# A nanobody at the edge of an ACT domain

One valine sat in the middle of a target strand, offering a binder two things: a nonpolar side chain to lean against and a backbone to pair with. It belonged to an ACT domain-containing protein from Pseudonocardiaceae, and the binder we followed was a nanobody. All structures and binding outcomes here were predicted, and none was checked by experiment.

The target, possibly one domain of the full protein: MSITAFQVPAPRSSMLVRRRIATYFVGGVEQIPGLLEALGCLVHDLSVDVRDGVRESTMTCAVLIDAAEVEPLLNRLRDLTSVVSAELV

The starting nanobody: QVQLVESGGGLVQAGGSLRLSCAASERISDFVAVGWFRQAPGKEREFVAAILFSGLLIDYADSVKGRFTISRDNNKNTISLQMNSLKPEDTAVYYCAASSSFRLSDYNEPFSHWGQGTQVTVSS

Modelled complex:
Amino acid sequence: MSITAFQVPAPRSSMLVRRRIATYFVGGVEQIPGLLEALGCLVHDLSVDVRDGVRESTMTCAVLIDAAEVEPLLNRLRDLTSVVSAELV
Amino acid sequence: QVQLVESGGGLVQAGGSLRLSCAASERISDFVAVGWFRQAPGKEREFVAAILFSGLLIDYADSVKGRFTISRDNNKNTISLQMNSLKPEDTAVYYCAASSSFRLSDYNEPFSHWGQGTQVTVSS
């Protein structure tokens, strides 16, 4: 079994969009579960590159989410102490 | 300079068990992925088992599911592979591997640190 998707409950919507998000964070592997929890939705194409102690680490993924929830999602990520930035890519 | 050193290989009869261990020079909790690969003579290296994302996911190759168990001990800084119900086709050099980056469904590319390997031979 491979983890190509990580599911959490999601609200129903009439305007779902697919977006790729890059999250740049400081710290190590221990930050990843919290980042996934803050996303709060099903993620695909998850890729992680940890550079703890040298430069910021990167998590990229794809989500299918209500268009109106895109900016609130980015702001939830940006509000985490470890996150330097989060952006659409 | 990450160093990974495997131990516990040897000769065992079919149906037997072995436990491999891998000692790391860096904290294993600092890696996104740690795992085991194996290479039989004349074959490509193949994935065996991995612990991903600080233990959030543990994955196994289909050929070893139910027989092998990967584990880690953060205090001893080791990764282990318990191998039960061994078969002659499990004969291979087993390598410990670790990486600070990982992409799902790409076990062949992301591991950047490798041990020297330990031989496991299963006689019929």

Numbering ran sequentially along each chain, without an antibody scheme, which made our valine Val48. In the starting model, the binder's CDR3 lay alongside that strand, with Ser100, Phe102 and Leu104 forming backbone hydrogen bonds to target Val50, Val48 and Leu46, respectively. From CDR1, Val32 rested against target Val29, Val48 and Val50. From CDR2, Phe53 met target Leu46 and Val48, along with Ile32 in a neighbouring helix.

Each step made a swap or two in the best binder so far, which we called the reference.

## Step 1: D59L/L104Y

When D59L/L104Y was applied, contact with the target was predicted to weaken. Binder Asp59, in CDR2, had only grazed target Ser2, whereas Leu104 had nestled against target Thr4 and Leu46 while bonding to the Leu46 backbone. The variant could not be placed reliably. A bulky tyrosine may have fitted poorly there, but either swap could have been responsible, and neither was kept.

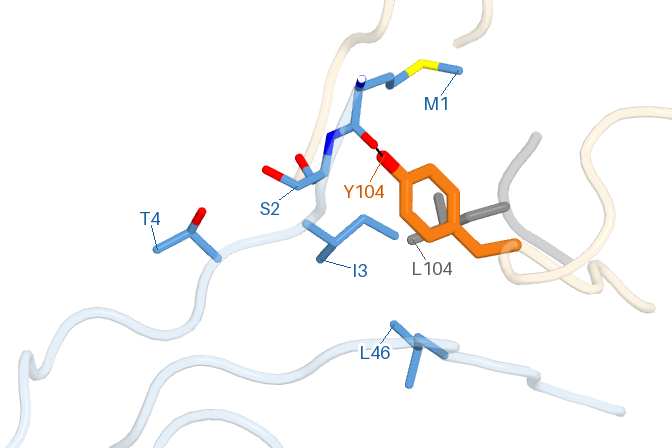
L104Y near target Met1, Ser2, Ile3, Thr4 and Leu46, with the old side chain gray, the new one orange and target residues blue. Dashes in these pictures mark polar contacts in a single prediction; the text follows the consensus of the predictions, so the two can differ.

## Step 2: L56V

With L56V introduced, the modelled complex was tighter. In CDR2, the leucine had touched target Phe6 and Leu36. Valine kept both and added target Pro33, although binder Phe53 lost its contact with target Ile32. The shorter side chain was still nonpolar and perhaps settled more comfortably beside the helix in this version of the loop. This variant became the reference.

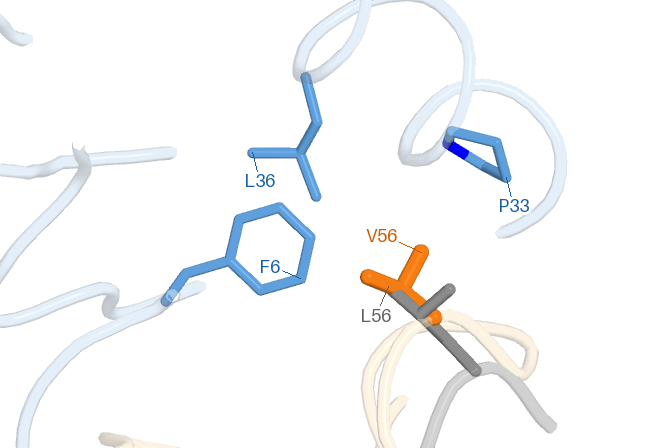
L56V beside target Phe6, Pro33 and Leu36.

## Step 3: F102T

The F102T variant was expected to bind far less tightly than the reference. Binder Phe102 had made the central backbone bond, to target Val48, and with threonine no dependable binding arrangement emerged. That bond alone did not explain the loss, since threonine has the same backbone groups. The aromatic ring may have helped hold CDR3 in shape. Phenylalanine stayed.

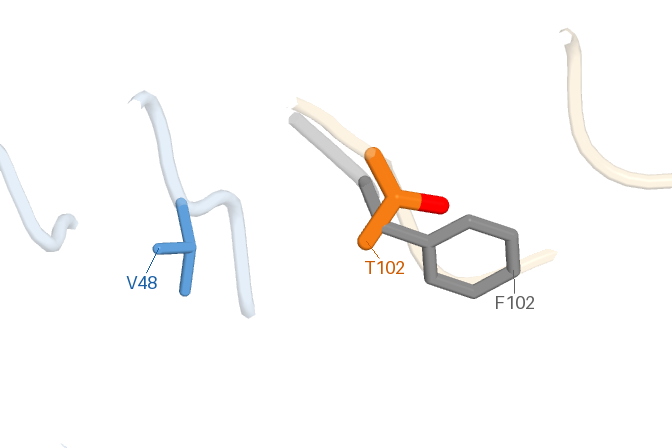
F102T with target Val48.

## Step 4: F31L/S54G

The F31L/S54G variant was predicted to associate more readily than the reference. Binder position 31, in CDR1, only brushed target Val29 before and after. In CDR2, Ser54 had pressed against target Val29 and Pro33, while glycine just skimmed Val29 and Ile32.

The gains appeared nearby: binder Ser29 formed a backbone hydrogen bond with target Val29, and binder Phe53 recovered target Ile32. Smaller residues may have let the loops settle closer, though neither swap could be credited alone. Both were carried forward.

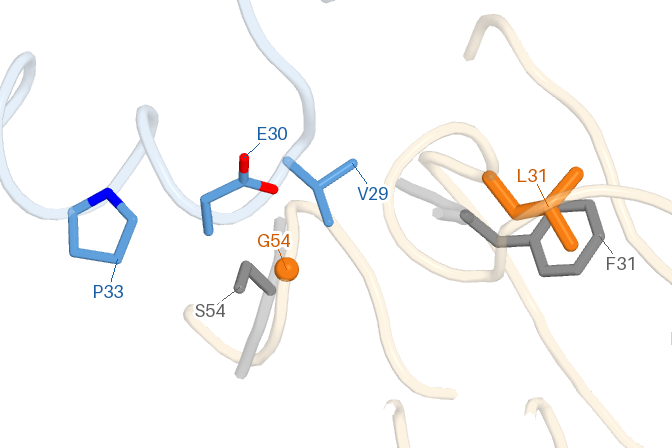
F31L/S54G near target Val29, Glu30 and Pro33.

## Step 5: F102N/L104I

The computed outcome of F102N/L104I was a large loss of engagement. The two CDR3 residues had paired with the backbones of target Val48 and Leu46, and the variant had no trustworthy placement. Asparagine, like threonine earlier, put a small polar group where a ring had been. That was a plausible cause, but isoleucine's branching close to the backbone could also have mattered. The reference stood.

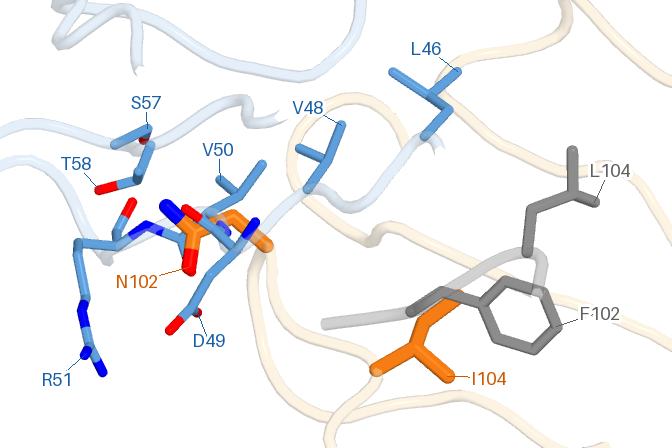
F102N/L104I laid onto the earlier design's pose, with target Leu46, Val48, Asp49 and Val50 among the residues drawn.

## Step 6: V56L

When V56L was applied, predicted binding persisted essentially unchanged. Binder Val56 had been touching target Pro33 and Leu36, and the restored leucine touched only Leu36. So valine's earlier advantage was no longer evident, perhaps because F31L/S54G had altered how the loops sat. The worth of a swap could evidently depend on its surroundings. The reference kept valine.

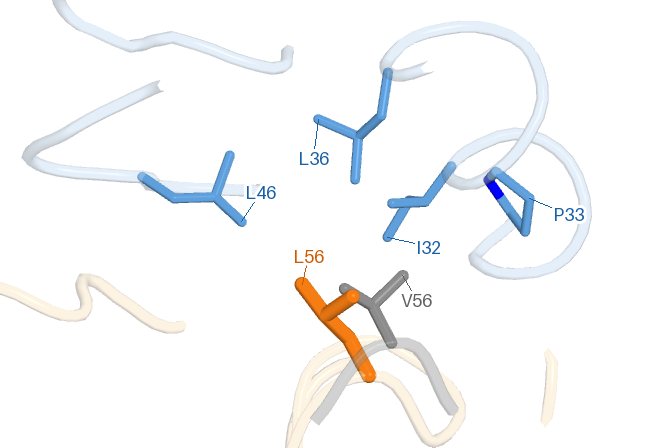
V56L among target Ile32, Pro33, Leu36 and Leu46.

## Step 7: R103H/L104F

Once R103H/L104F was introduced, the modelled complex was much weaker. In CDR3, His103 kept arginine's contact with target Ser47 and added Asp45, while Phe104 retained the backbone bond to target Leu46 and reached Ile3. Elsewhere, binder Asn74 gained a hydrogen bond to target Glu30, but binder Val32 lost target Val50. The new rings may have shifted the nanobody, trading central packing for peripheral contacts. Both swaps were dropped.

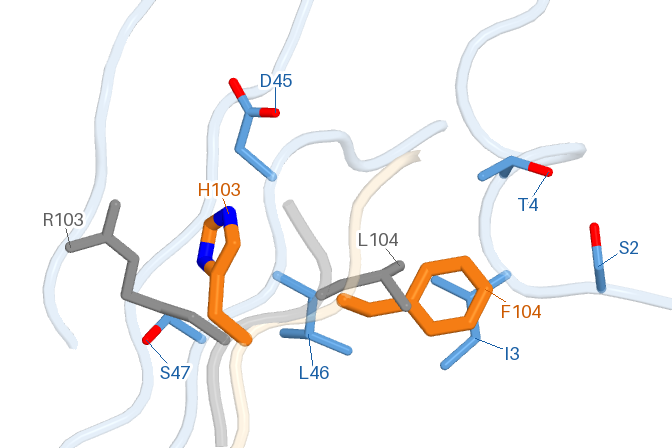
R103H/L104F with target Ser2, Ile3, Thr4, Asp45, Leu46 and Ser47.

## Step 8: S29T/D30K

The S29T/D30K variant was expected to bind more tightly than the reference. In CDR1, threonine preserved serine's backbone bond to target Val29. Binder Asp30 had lain against target Val50, whereas lysine met target Asp52. Exchanging a negative charge for a positive one near an aspartate offered a likely explanation, although the threonine's share could not be separated out. Both swaps entered the reference.

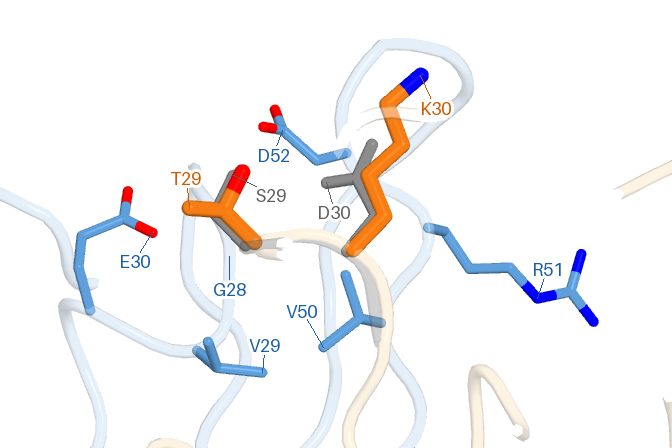
S29T/D30K near target Gly28, Val29, Glu30, Val50, Arg51 and Asp52.

## Step 9: G54H/R103Q

The G54H/R103Q variant was predicted to associate far less readily. Binder Gly54 had hardly reached target Val29, while histidine pressed on Val29, Glu30 and Pro33. In CDR3, glutamine touched target Ser47 just as arginine had. A ring at position 54 may have propped CDR2 away from the helix, though the change at 103 could have contributed. The reference was retained.

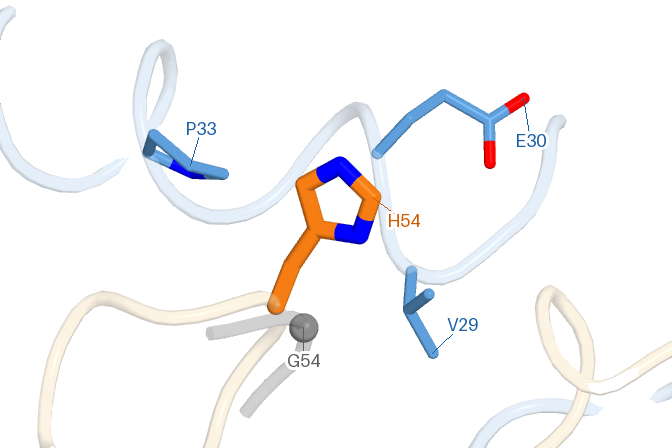
G54H against target Val29, Glu30 and Pro33.

## Step 10: F53I/Y107K

For predicted engagement, F53I/Y107K brought a heavy loss. Binder Ile53 still reached target Ile32 and Leu46 but missed Val48, and Lys107 in CDR3 gave up tyrosine's contact with target Met1. Binder Val32 and Arg103 also lost target Val50 and Ser47, respectively, although Phe102 gained a backbone hydrogen bond to that serine. Isoleucine was possibly too short to span the nonpolar patch, but the lysine clouded that reading. Neither was kept.

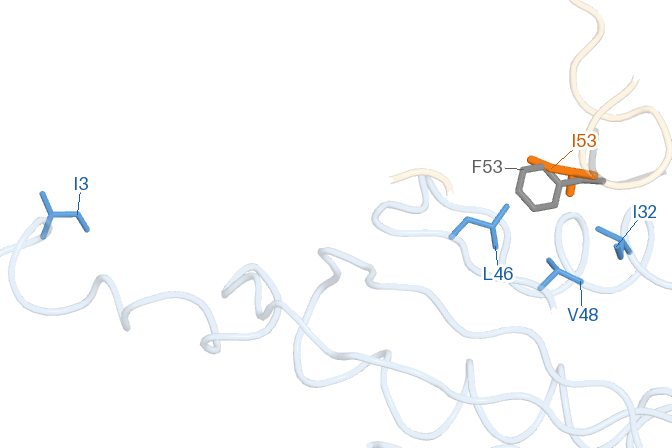
F53I among target Ile3, Ile32, Leu46 and Val48.

## Step 11: L31D

When L31D was applied, the computed hold on the target weakened sharply. Binder Leu31 had made only glancing contact with target Val29, yet the aspartate variant found no convincing position. So slight a contact did not account for the result. A negative charge may have been costly near a nonpolar site bordered by acids, or leucine may have supported CDR1 itself. Leucine remained.

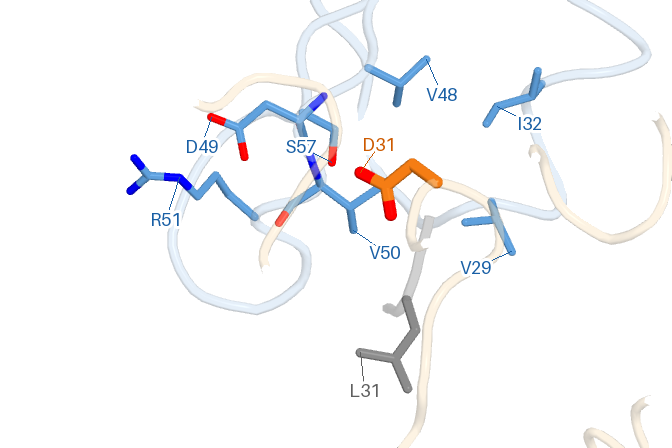
L31D overlaid on the earlier design's pose, near target residues including Val29, Ile32, Val48, Asp49 and Val50.

## Step 12: Y107F

With Y107F introduced, the modelled complex was about as tight as before. Binder Tyr107 had leaned on target Met1, while phenylalanine, the same ring without its hydroxyl, made no consistent target contact. Neither the hydroxyl nor that touch at the tip of the target chain seemed to matter much. The reference kept tyrosine.

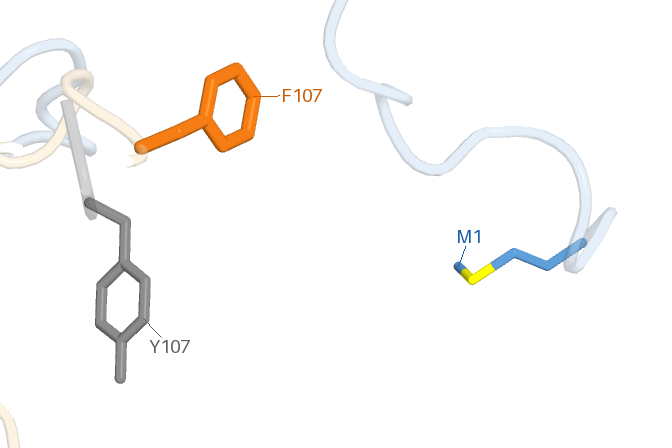
Y107F with target Met1.

## Step 13: S100F/R103S

The S100F/R103S variant was expected to grip the target more tightly than the reference. Both CDR3 positions kept their partners: Phe100 bonded to the backbone of target Val50, and Ser103 touched target Ser47. Meanwhile, binder Lys30 gained target Val50, and binder Val32 lost target Val29. These small shifts gave no clear explanation. Phenylalanine's preference for extended backbones might have steadied the pairing, but the swaps were only tested together. Both were adopted.

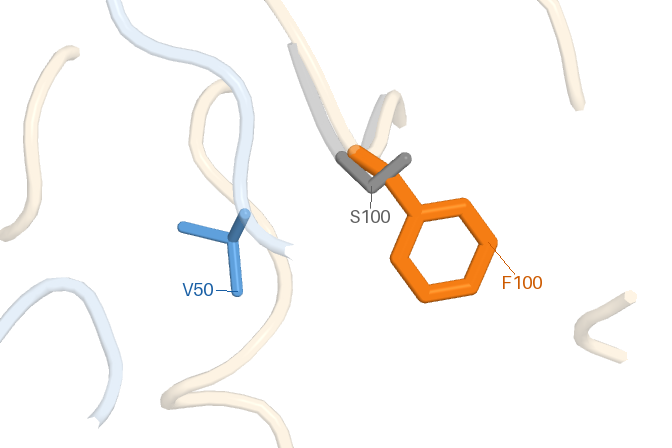
S100F beside target Val50.

## Step 14: V32Y/S101D

The V32Y/S101D variant was predicted to associate much less readily. Binder Val32 had fitted against target Val48 and Val50, and Ser101 against target Asp49. Afterwards, the nanobody could not be positioned with confidence. There were two suspects: tyrosine could have crowded a space suited to valine, and aspartate could have been repelled by the acid opposite. The reference did not change.

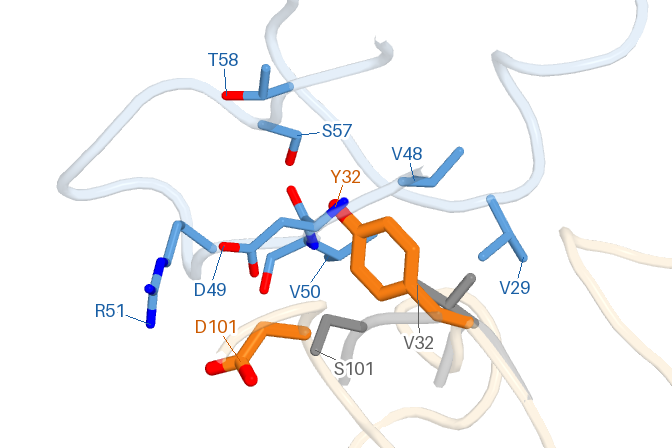
V32Y/S101D laid onto the earlier design's pose, with target residues including Val29, Val48, Asp49 and Val50.

## Step 15: L104G

The outcome of L104G for computed engagement was a loss. Glycine kept the backbone hydrogen bond to target Leu46, but the binder leucine's packing against that same residue vanished. This single swap suggested that the side chain added something beyond backbone pairing, through nonpolar contact or by keeping CDR3 less flexible. Leucine was retained.

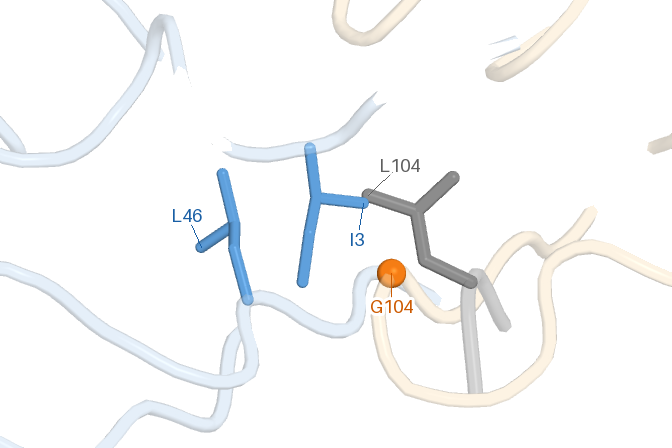
L104G near target Ile3 and Leu46.

## Step 16: F53P

When F53P was applied, contact with the target was predicted to weaken greatly. Binder Phe53 had bridged target Ile32, Leu46 and Val48, and the proline variant yielded no reliable complex. As with the earlier isoleucine, losing the broad ring probably hurt, and proline's constrained backbone may also have distorted CDR2. The swap was discarded.

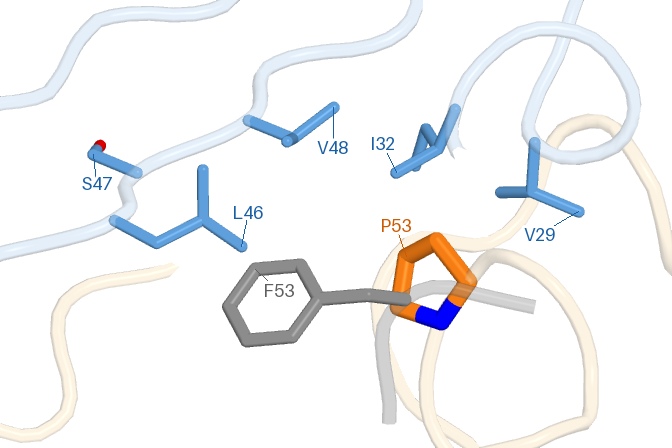
F53P superimposed on the earlier design's pose, among target Val29, Ile32, Leu46, Ser47 and Val48.

## Step 17: G54S/S101Y

With G54S/S101Y introduced, the modelled complex was weaker. Where binder Gly54 had scarcely met target Val29, serine rested on it and hydrogen-bonded to its backbone. Binder Tyr101 kept serine's contact with target Asp49, but binder Lys30 lost target Val50. Added bulk at either position may have cost more than the new bond returned. Neither swap was kept.

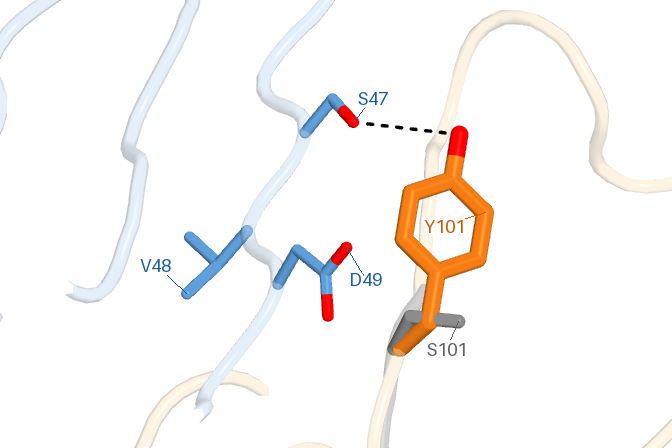
S101Y alongside target Ser47, Val48 and Asp49.

## The resulting design

The best design was the one from step 13, carrying S29T/D30K/F31L/S54G/L56V/S100F/R103S. It was predicted to bind far better than the starting nanobody, and its interface was modelled with confidence.

Its sequence: QVQLVESGGGLVQAGGSLRLSCAASERITKLVAVGWFRQAPGKEREFVAAILFGGVLIDYADSVKGRFTISRDNNKNTISLQMNSLKPEDTAVYYCAASFSFSLSDYNEPFSHWGQGTQVTVSS

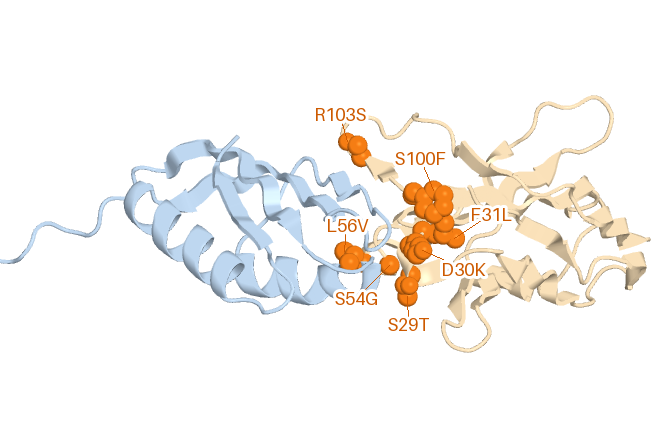
The whole final complex, with the target pale blue, the binder pale orange and side chains that differ from the start as orange spheres.

## What this target wanted from a binder

The predictions favored a CDR3 paired along the target strand, with binder positions 100, 102 and 104 bonded to the backbones of target Val50, Val48 and Leu46. Side chains still mattered there: the best design had phenylalanine at 100, and every variant replacing Phe102 or Leu104 fared worse. Between them, small serines at 101 and 103 sufficed opposite target Asp49 and Ser47.

They also favored nonpolar cover between strand and helix. Binder Phe53 spanned target Ile32, Leu46 and Val48, compact Val32 met target Val48 and Val50, and valine or leucine at 56 covered target Leu36. At the rim, binder Thr29 bonded to the backbone of target Val29, and binder Lys30 formed a salt bridge with target Asp52. Glycine appeared to suit binder position 54, though it was only tested alongside other swaps.

The clearest things to avoid in the binder, each predicted from a single swap, were aspartate at 31, proline at 53, threonine at 102 and glycine at 104. Paired swaps argued more tentatively against extra bulk at 32, 54, 101 or 104, and against an acid facing target Asp49. Extra contacts often came with weaker predicted binding, and the favored designs preserved both the backbone pairing and the nonpolar packing around target Val48.